Mutating a minibinder against a RimJ/RimL family N-acetyltransferase

The target is a protein N-acetyltransferase of the RimJ/RimL family, from Eubacteriales.

Target sequence: MLRLRPFKPCDAQCVAQWCKDKDVYNKWGGMLIGEFPLSADDINKVYFEKNGHCEEPDNFYPMVAFDESGVVGHFIMRYIHGDNRVLRFGWVIVDNTKRGKRIGQNMLSLGLKYAFEILGVAEVTIGVFENNIPARKCYTSIGFHESPNIPAHMSEVDGEQWNTLELIITKEEFEKE

Starting binder sequence: MKKLKKLLGLPPLDDDEDAELLEEPKKVPKGPRVKAYIVKYRDKDGKEKELFIIEPRPPDEEE

In silico complex, binder last:
């Protein structure tokens, strides 16, 4: 059974291992954490010493997904603009040795259930690079669609210009599924 | 005495392979498709710790 728990410093080795591929590192946004290849210490410094780069204190909630095999996925949650109505998912990564097992879909679907049914938020958002086709398919399969309120934006990744799409799902849309 | 890994079916947390529960897991609010609970345990250094768990609620679960 897949479960979620808060991220602990001992979990950073899993994320560093999953990011050993340069393409995965780039699409995860690993350059915001440290130089390729990332270490567990690079991740833990950003998450626990730099508050995950969040401006607001106590608004960075890193999570892991785990089952009987161990830790299999990671994502974070934070409220946008200090508004407890809108929760943002980010830093989504899964164990790439378990492809075809729908770990990302199952992890984020459980995250959405928690956000809407226990936290009681109105909306959940997530950003994704336009060229990250597998992640886009994962997010749309669980109900995310392009946000009418948050425009796409460009950033430089590995000397290239990459477009970030902003996706959203509302509580009403989640409850119809 | 219940063990943390027997409750969750997991490897030990923070190198605490023999960690034992301090009490029965405390249930928190649940939704139609999700539930959560708090696990209290003592680590290998004797420190009391809490672990927050989120898990699916089966569609046919009655409570």
């Amino acid at each position: 059974m897949l479960r979620l728990r808060p991220f602990k410093p001992c979990d950073a080795q899993c994320v560093a291992q999953w990011c050993k591929d340069k393409d995965v590192y780039n699409k995860w946004g690993g350059m915001l954490i440290g130089e390729f290849p990332l270490s567990a210490d690079d991740i833990n410094k950003v998450y626990f010493e730099k508050n995950g780069h969040c401006e607001e204190p106590d608004n960075f909630y890193p999570m892991v997904a785990f089952d009987e095999s161990g830790v299999v996925g990671h994502f974070i949650m934070r409220y946008i603009h200090g508004d407890n109505r809108v929760l943002r998912f980010g830093w989504v990564i899964v164990d790439n040795t378990k492809r075809g097992k729908r770990i990302g879909q199952n992890m984020l679907s459980l995250g959405l259930k928690y956000a809407f049914e226990i936290l009681g938020v109105a909306e959940v958002t997530i950003g994704v690079f336009e060229n990250n086709i597998p992640a886009r398919k994962c997010y749309t399969s669980i109900g995310f669609h392009e946000s009418p309120n948050i425009p796409a934006h460009m950033s430089e990744v590995d000397g290239e210009q990459w477009n970030t799409l902003e996706l959203i799902i509302t509580k009403e849309e989640f409850e119809k599924e | 005495m219940k063990k943390l890994k027997k409750l969750l079916g997991l490897p030990p947390l923070d190198d605490d392979e023999d960690a034992e529960l301090l009490e029965e897991p405390k249930k928190v609010p649940k939704g139609p498709r999700v539930k959560a609970y708090i696990v209290k345990y003592r680590d290998k250094d004797g420190k009391e710790k809490e672990l927050f768990i989120i898990e699916p609620r089966p569609p046919d679960e009655e409570e």

All structures and binding outcomes here are computed predictions, and none has been measured in an experiment.

What does E55D, in the binder's second strand, do to the starting design, our first incumbent (the best design so far)? Prediction: it is expected to hurt badly. E55 lies against target M1 and R3 and forms a salt bridge with R3, whereas the mutant cannot be placed reliably on the target. Aspartate keeps the charge but is one carbon shorter, so reach probably matters here. The starting design stays.

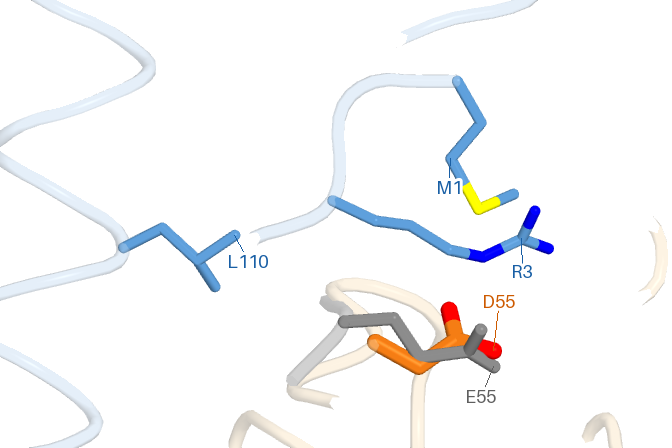
E55D beside target M1, R3 and L110, with the old side chain in gray, the new one in orange and target residues in blue. Each close-up shows one of several predicted models, with close polar atoms joined by dashes; the description keeps to bonds found in a majority of the models.

What about L7M in the binder's helix, G9K in the following loop and E55Y? Prediction: the set is computed to be strongly unfavorable. L7 and G9 only graze target R3 and E68, respectively, and the mutant has no dependable bound structure. Tyrosine cannot replace the salt bridge from E55 to target R3, which makes it the leading suspect, though the other mutations may contribute. All are dropped.

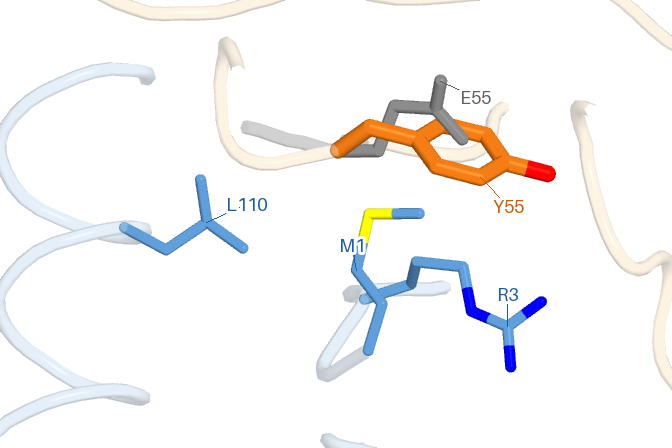
E55Y with target M1, R3 and L110.

How does the binder respond to R33W and V34K, where a loop enters its first strand? Prediction: the pair is expected to hurt severely. R33 rests on target K113 and F174 and forms a salt bridge with E117, while V34 nestles among target K113, Y114, E117 and I118. The mutant's position on the target is uncertain. Tryptophan gives up the charge pairing and lysine brings charge into a partly greasy site, so either could be responsible. Neither is kept.

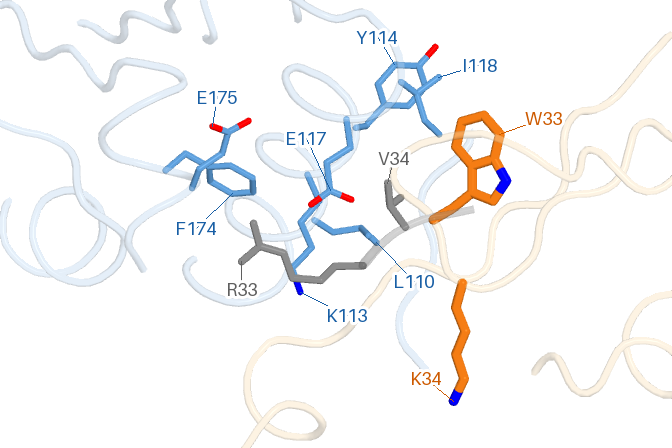
R33W and V34K with target K113, Y114, E117, I118 and F174.

What follows from L10Y and P12L, in the loop after the binder's helix? Prediction: together they are computed to be favorable. L10 touches only target F66. Y10 keeps that contact, adds packing on target R3, D67 and E68, and hydrogen-bonds to R3 and the backbone of M1. L12 reaches target F66, where P12 has no lasting contact. A ring with a hydroxyl seems well suited to this mixed aromatic and polar patch, although the mutations share the credit. This mutant becomes the incumbent.

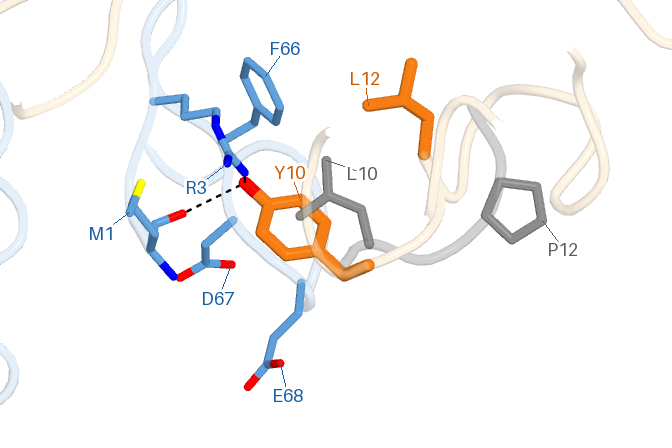
L10Y and P12L with target M1, R3, F66, D67 and E68.

What happens with K30L and G31V, in the loop before the first strand? Prediction: they are expected to hurt a great deal. K30 only brushes target I118, and G31 brushes E117 and I118, yet no reliable binding arrangement emerges for the mutant. Such faint contacts do not explain the result; the loop may need the backbone freedom of glycine. The incumbent stands.

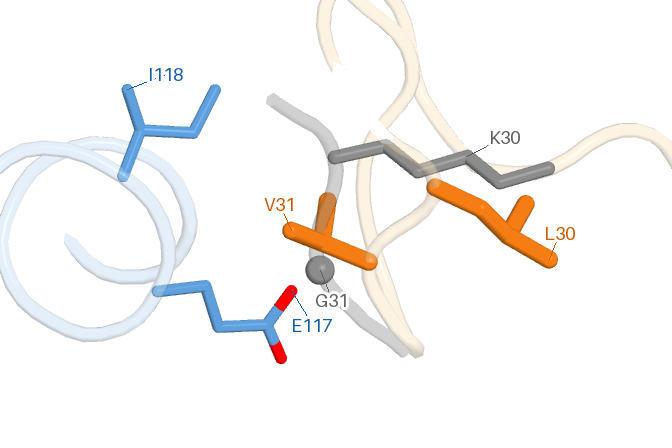
G31V and K30L near target E117 and I118.

How does F52Q, in the second strand, compare? Prediction: the mutation is computed to be unfavorable. F52 packs against target P6 and Y114. Glutamine gains a hydrogen bond to Y114 but gives up that packing, which suggests that a nonpolar ring is worth more between these target rings than a polar bond. F52 stays.

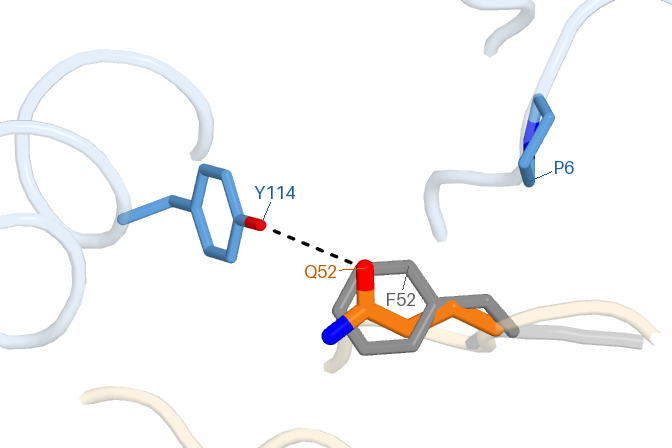
F52Q with target P6 and Y114.

What is the effect of P32K, in the loop before the first strand? Prediction: it is expected to help. P32 rests against target E117, whereas K32 hydrogen-bonds to it through the backbone. Binder K30 also settles onto target I118, although V34 loses touch with Y114. No new salt bridge appears, so the benefit may come from replacing proline, which restricts the backbone and has no amide hydrogen to donate. K32 joins the incumbent.

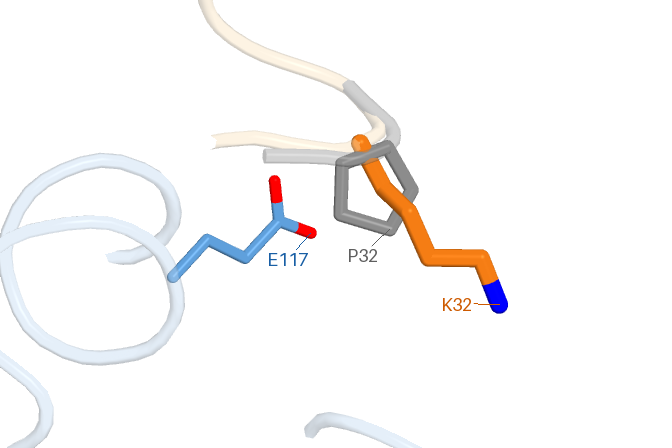
P32K beside target E117.

What do the neighboring loop mutations L12P and L13F bring? Prediction: this pair is computed to be unfavorable. The restored proline keeps the contact that L12 makes with target F66 and adds a backbone hydrogen bond to R5. F13 lies on target R5 and K8, where L13 touches S69. These reasonable-looking contacts do not account for the setback, and both leucines remain.

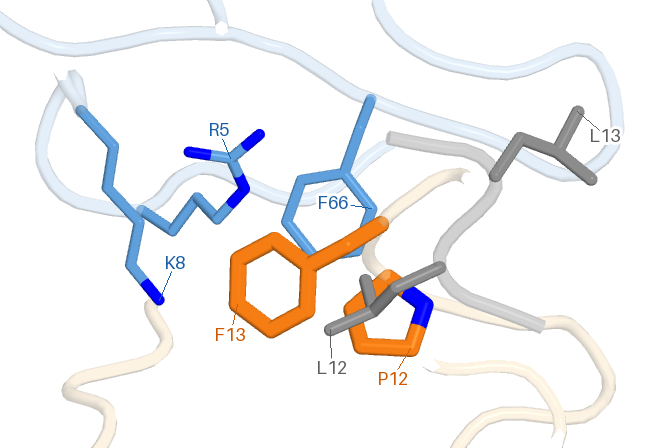
L13F and L12P with target R5, K8 and F66.

Where do L8V in the helix, K26E in a loop and I54L in the second strand lead? Prediction: the combination is expected to hurt substantially. V8 touches target F66 but lacks the packing and backbone hydrogen bond that L8 makes with R3. L54 keeps the backbone pairing with target L4 but loses I54's contact with L110. Position 26 stays clear of the target, while binder Y10 loses its hydrogen bonds. Small changes in nonpolar shape apparently disturb a wider network, and the mutant is discarded.

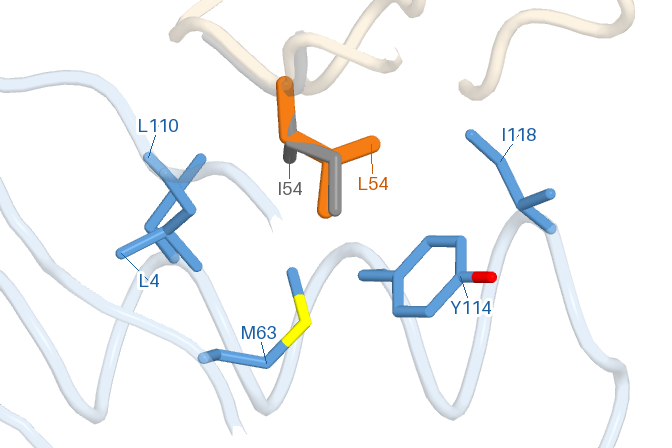
I54L with target L4, L110 and Y114.

How does the design fare with the loop mutations K30R and R33Q plus the strand mutation I54Y? Prediction: they are computed to be highly unfavorable, leaving no trustworthy model of the complex. In the incumbent, K30 touches target I118, R33 pairs with E117, and I54 fits against L4, L110 and Y114. Glutamine lacks the charge for a salt bridge and tyrosine may be too bulky for the nonpolar site, but the causes cannot be separated. Nothing is carried forward.

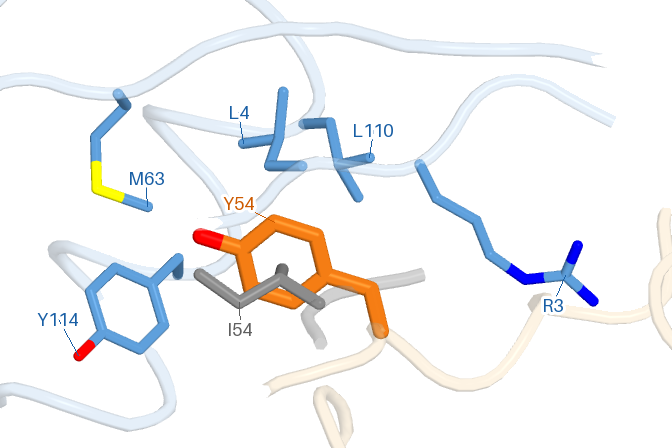
I54Y with target L4, L110 and Y114.

What if L13F comes with E63D, at the binder's C-terminus? Prediction: the two are expected to hurt. F13 gives up the leucine's contact with target S69 and merely skims V71, and binder K30 slips off target I118. Neither acid at position 63 engages the target. The ring may simply lack a surface to rest on in this loop arrangement. The incumbent is unchanged.

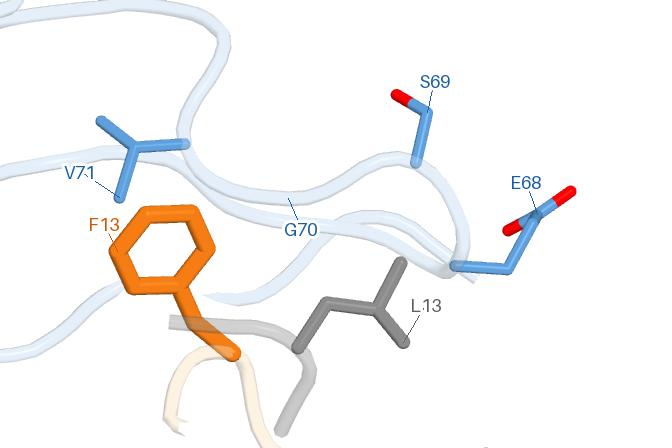
L13F near target S69 and V71.

And if L13F is paired with K6E, in the helix? Prediction: the pair is computed to be roughly neutral. Position 6 has no persistent target contact with either charge, and F13 trades target S69 for a glancing touch on K8. The larger side chain again finds little to hold, and neither mutation is adopted.

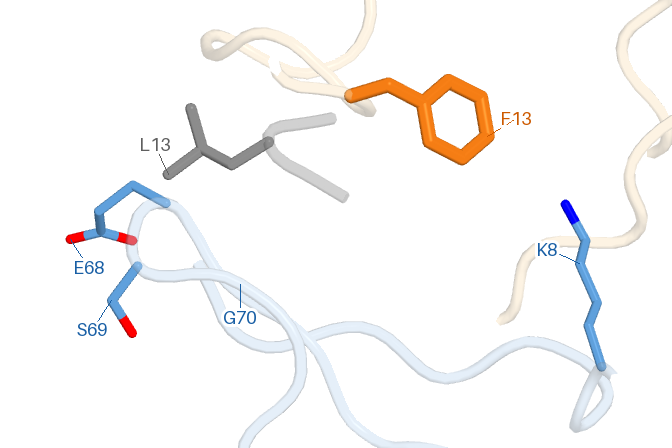
L13F near target K8 and S69.

What comes of L12P and D14P in the loop, with K47N in the second strand? Prediction: this set is expected to help. P12 keeps the contact with target F66 and adds a backbone hydrogen bond to R5, and binder L13 moves from target S69 to R5. Positions 14 and 47 make no stable contact before or after. The prolines may stiffen the loop in a useful shape, but L12P also appears in an unfavorable mutant, so it cannot claim the gain alone. All three enter the incumbent.

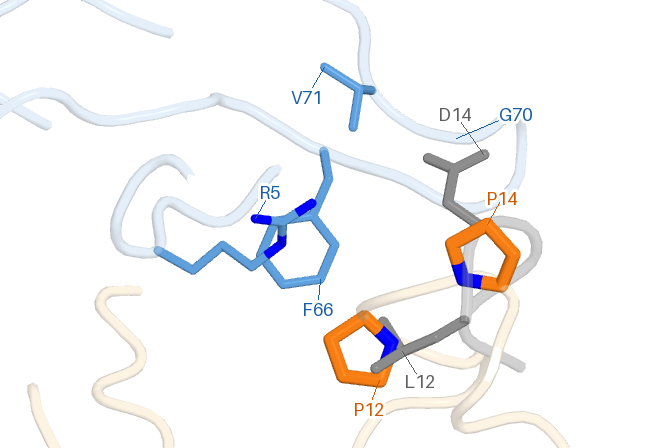
L12P and D14P with target R5 and F66.

What does the loop reversion Y10L do by itself? Prediction: it is computed to be unfavorable. Leucine touches target F66 and G70 but loses tyrosine's hydrogen bonds to M1 and R3 and its packing on D67 and E68. Binder P12 and L13 also let go of target R5. This single mutation isolates tyrosine's advantage and suggests that it steadies the surrounding loop. Y10 is retained.

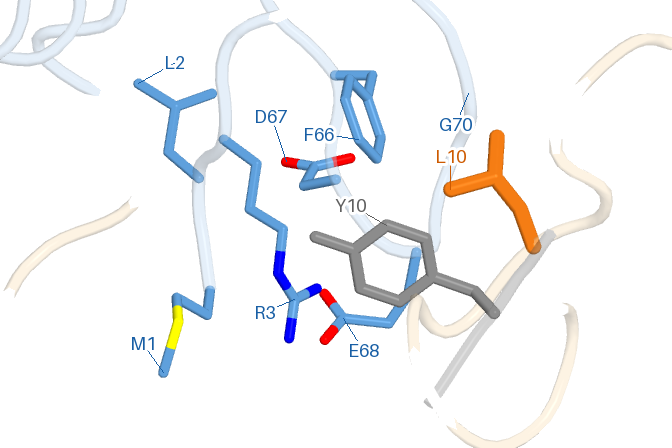
Y10L with target M1, R3, F66, D67, E68 and G70.

How do the loop mutations Y10F and R33L perform alongside L51R in the second strand? Prediction: they are expected to hurt heavily, and the mutant finds no convincing placement. F10 lacks the hydroxyl of the hydrogen-bonding tyrosine, L33 cannot form a salt bridge with target E117, and R51 puts a positive charge where leucine lies against target R5. Any of these could contribute, and none is kept.

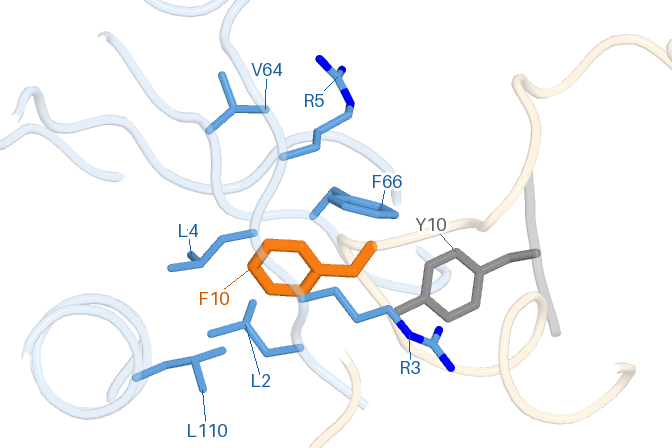
Y10F with target R3 and F66.

What about L13F and K27V in the loops, with I53F in the second strand? Prediction: the trio is computed to be favorable. F53 packs on target R5 and F66, where I53 meets R3 and F66. F13 keeps the leucine's contact with target R5 and adds K8, while position 27 stays out of the interface. Binder P14 and D15 now reach target C10. Flat rings plausibly suit F66 and the long side chains of arginine and lysine, though no mutation is isolated and L13F brings no gain in its earlier combinations. This mutant takes over as incumbent.

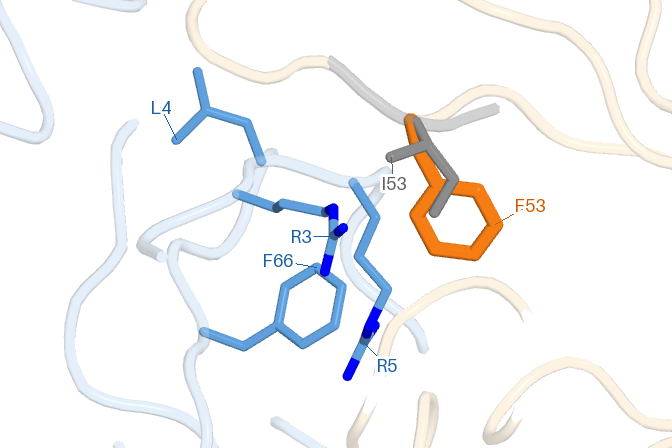
I53F with target R3, R5 and F66.

What happens when Y10H and F53H put histidines in the loop and second strand? Prediction: the pair is expected to hurt sharply. H10 still touches target F66 and D67 but makes none of tyrosine's hydrogen bonds, and H53 keeps F66 but loses R5. Binder Y37 also loses a hydrogen bond to target R3. These smaller, more polar rings probably fall short in reach and packing. Y10 and F53 stay.

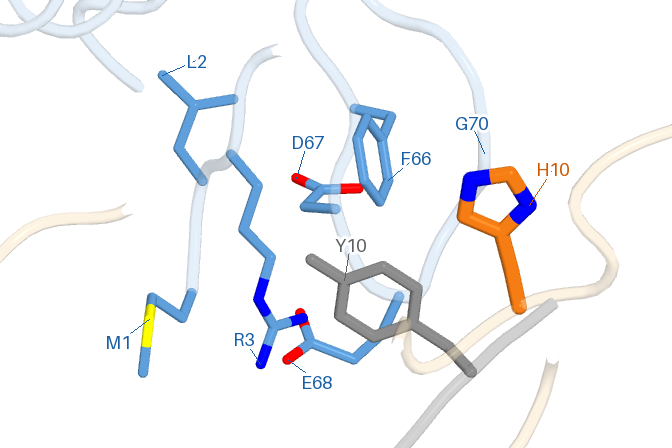
Y10H with target M1, R3, F66 and D67.

What is the result of L8A in the helix, Y10L in the loop and I54Y in the second strand? Prediction: they are computed to be very unfavorable, with no credible bound structure. Alanine trims a side chain that covers target R3 and F66, Y10L is already unfavorable alone, and Y54 may crowd target L4, L110 and Y114. The incumbent holds.

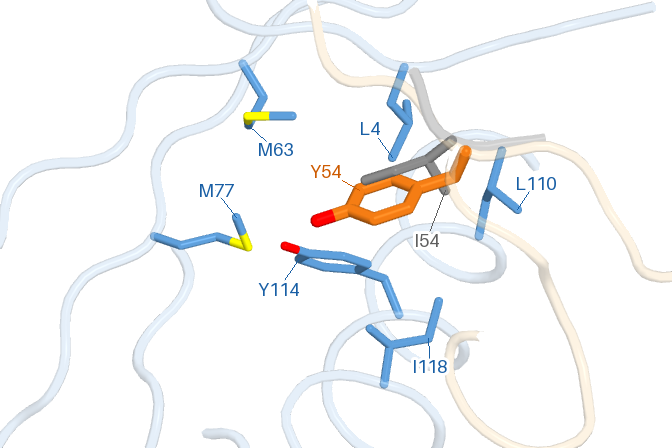
I54Y among target L4, M63, L110 and Y114.

How do L7V in the helix and F13W and K30M in the loops compare? Prediction: this combination is expected to hurt. V7 still grazes target R3, W13 still lies on R5 and K8, and M30 still touches I118. With the same partners throughout, the contacts offer no explanation, and the mutant is set aside.

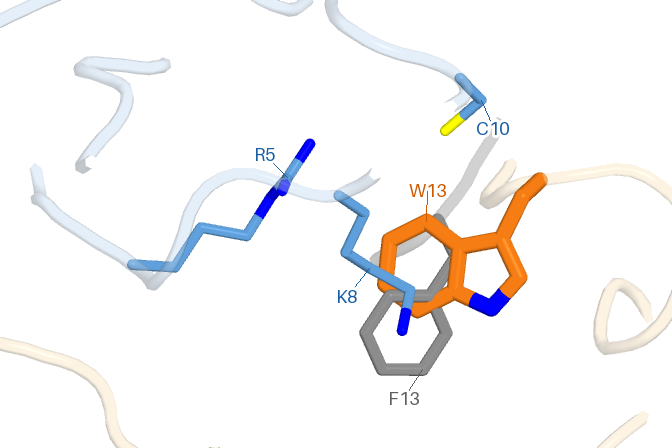
F13W with target R5, K8 and C10.

The best design overall is therefore the incumbent carrying L10Y, L13F, D14P, K27V, P32K, K47N and I53F, with position 12 back at its original proline. It is predicted to bind far better than the starting design, through a confidently modelled interface.

Final binder sequence: MKKLKKLLGYPPFPDDEDAELLEEPKVVPKGKRVKAYIVKYRDKDGNEKELFFIEPRPPDEEE

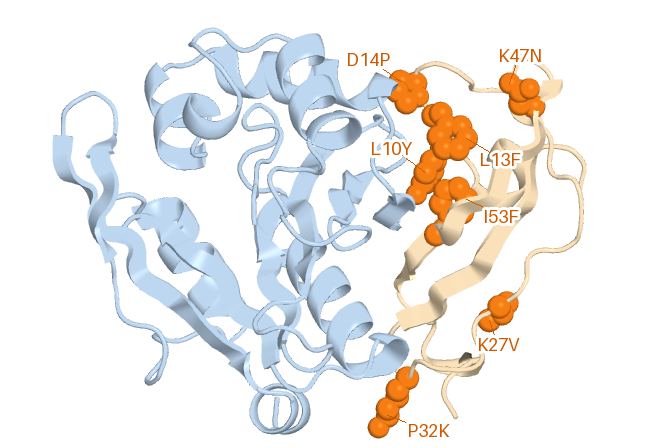
The whole final complex, with the target in pale blue, the binder in pale orange and side chains that differ from the start as orange spheres.

What does this target want from a binder? The predictions favor a strand that pairs with the backbone of target L4, with isoleucine at binder position 54 against target L110 and Y114 and a full-length glutamate at 55 reaching target R3. They favor phenylalanine at 52, against target P6 and Y114, and, on less direct evidence, at 53, against target R5 and F66.

Near target M1, R3 and F66, they favor binder L8 and a tyrosine at 10 that both packs and hydrogen-bonds, while the value of F13 seems to depend on the rest of the design. Around target E117, they favor lysine over proline at binder position 32, the positive charge of R33 and a compact, nonpolar V34.

The clearest things to avoid, going by single mutations, are shortening E55 and replacing F52 with glutamine or Y10 with leucine. Mutants that replace G31, R33, V34 or I54 are all predicted to fare much worse, though each carries other mutations that may share the blame.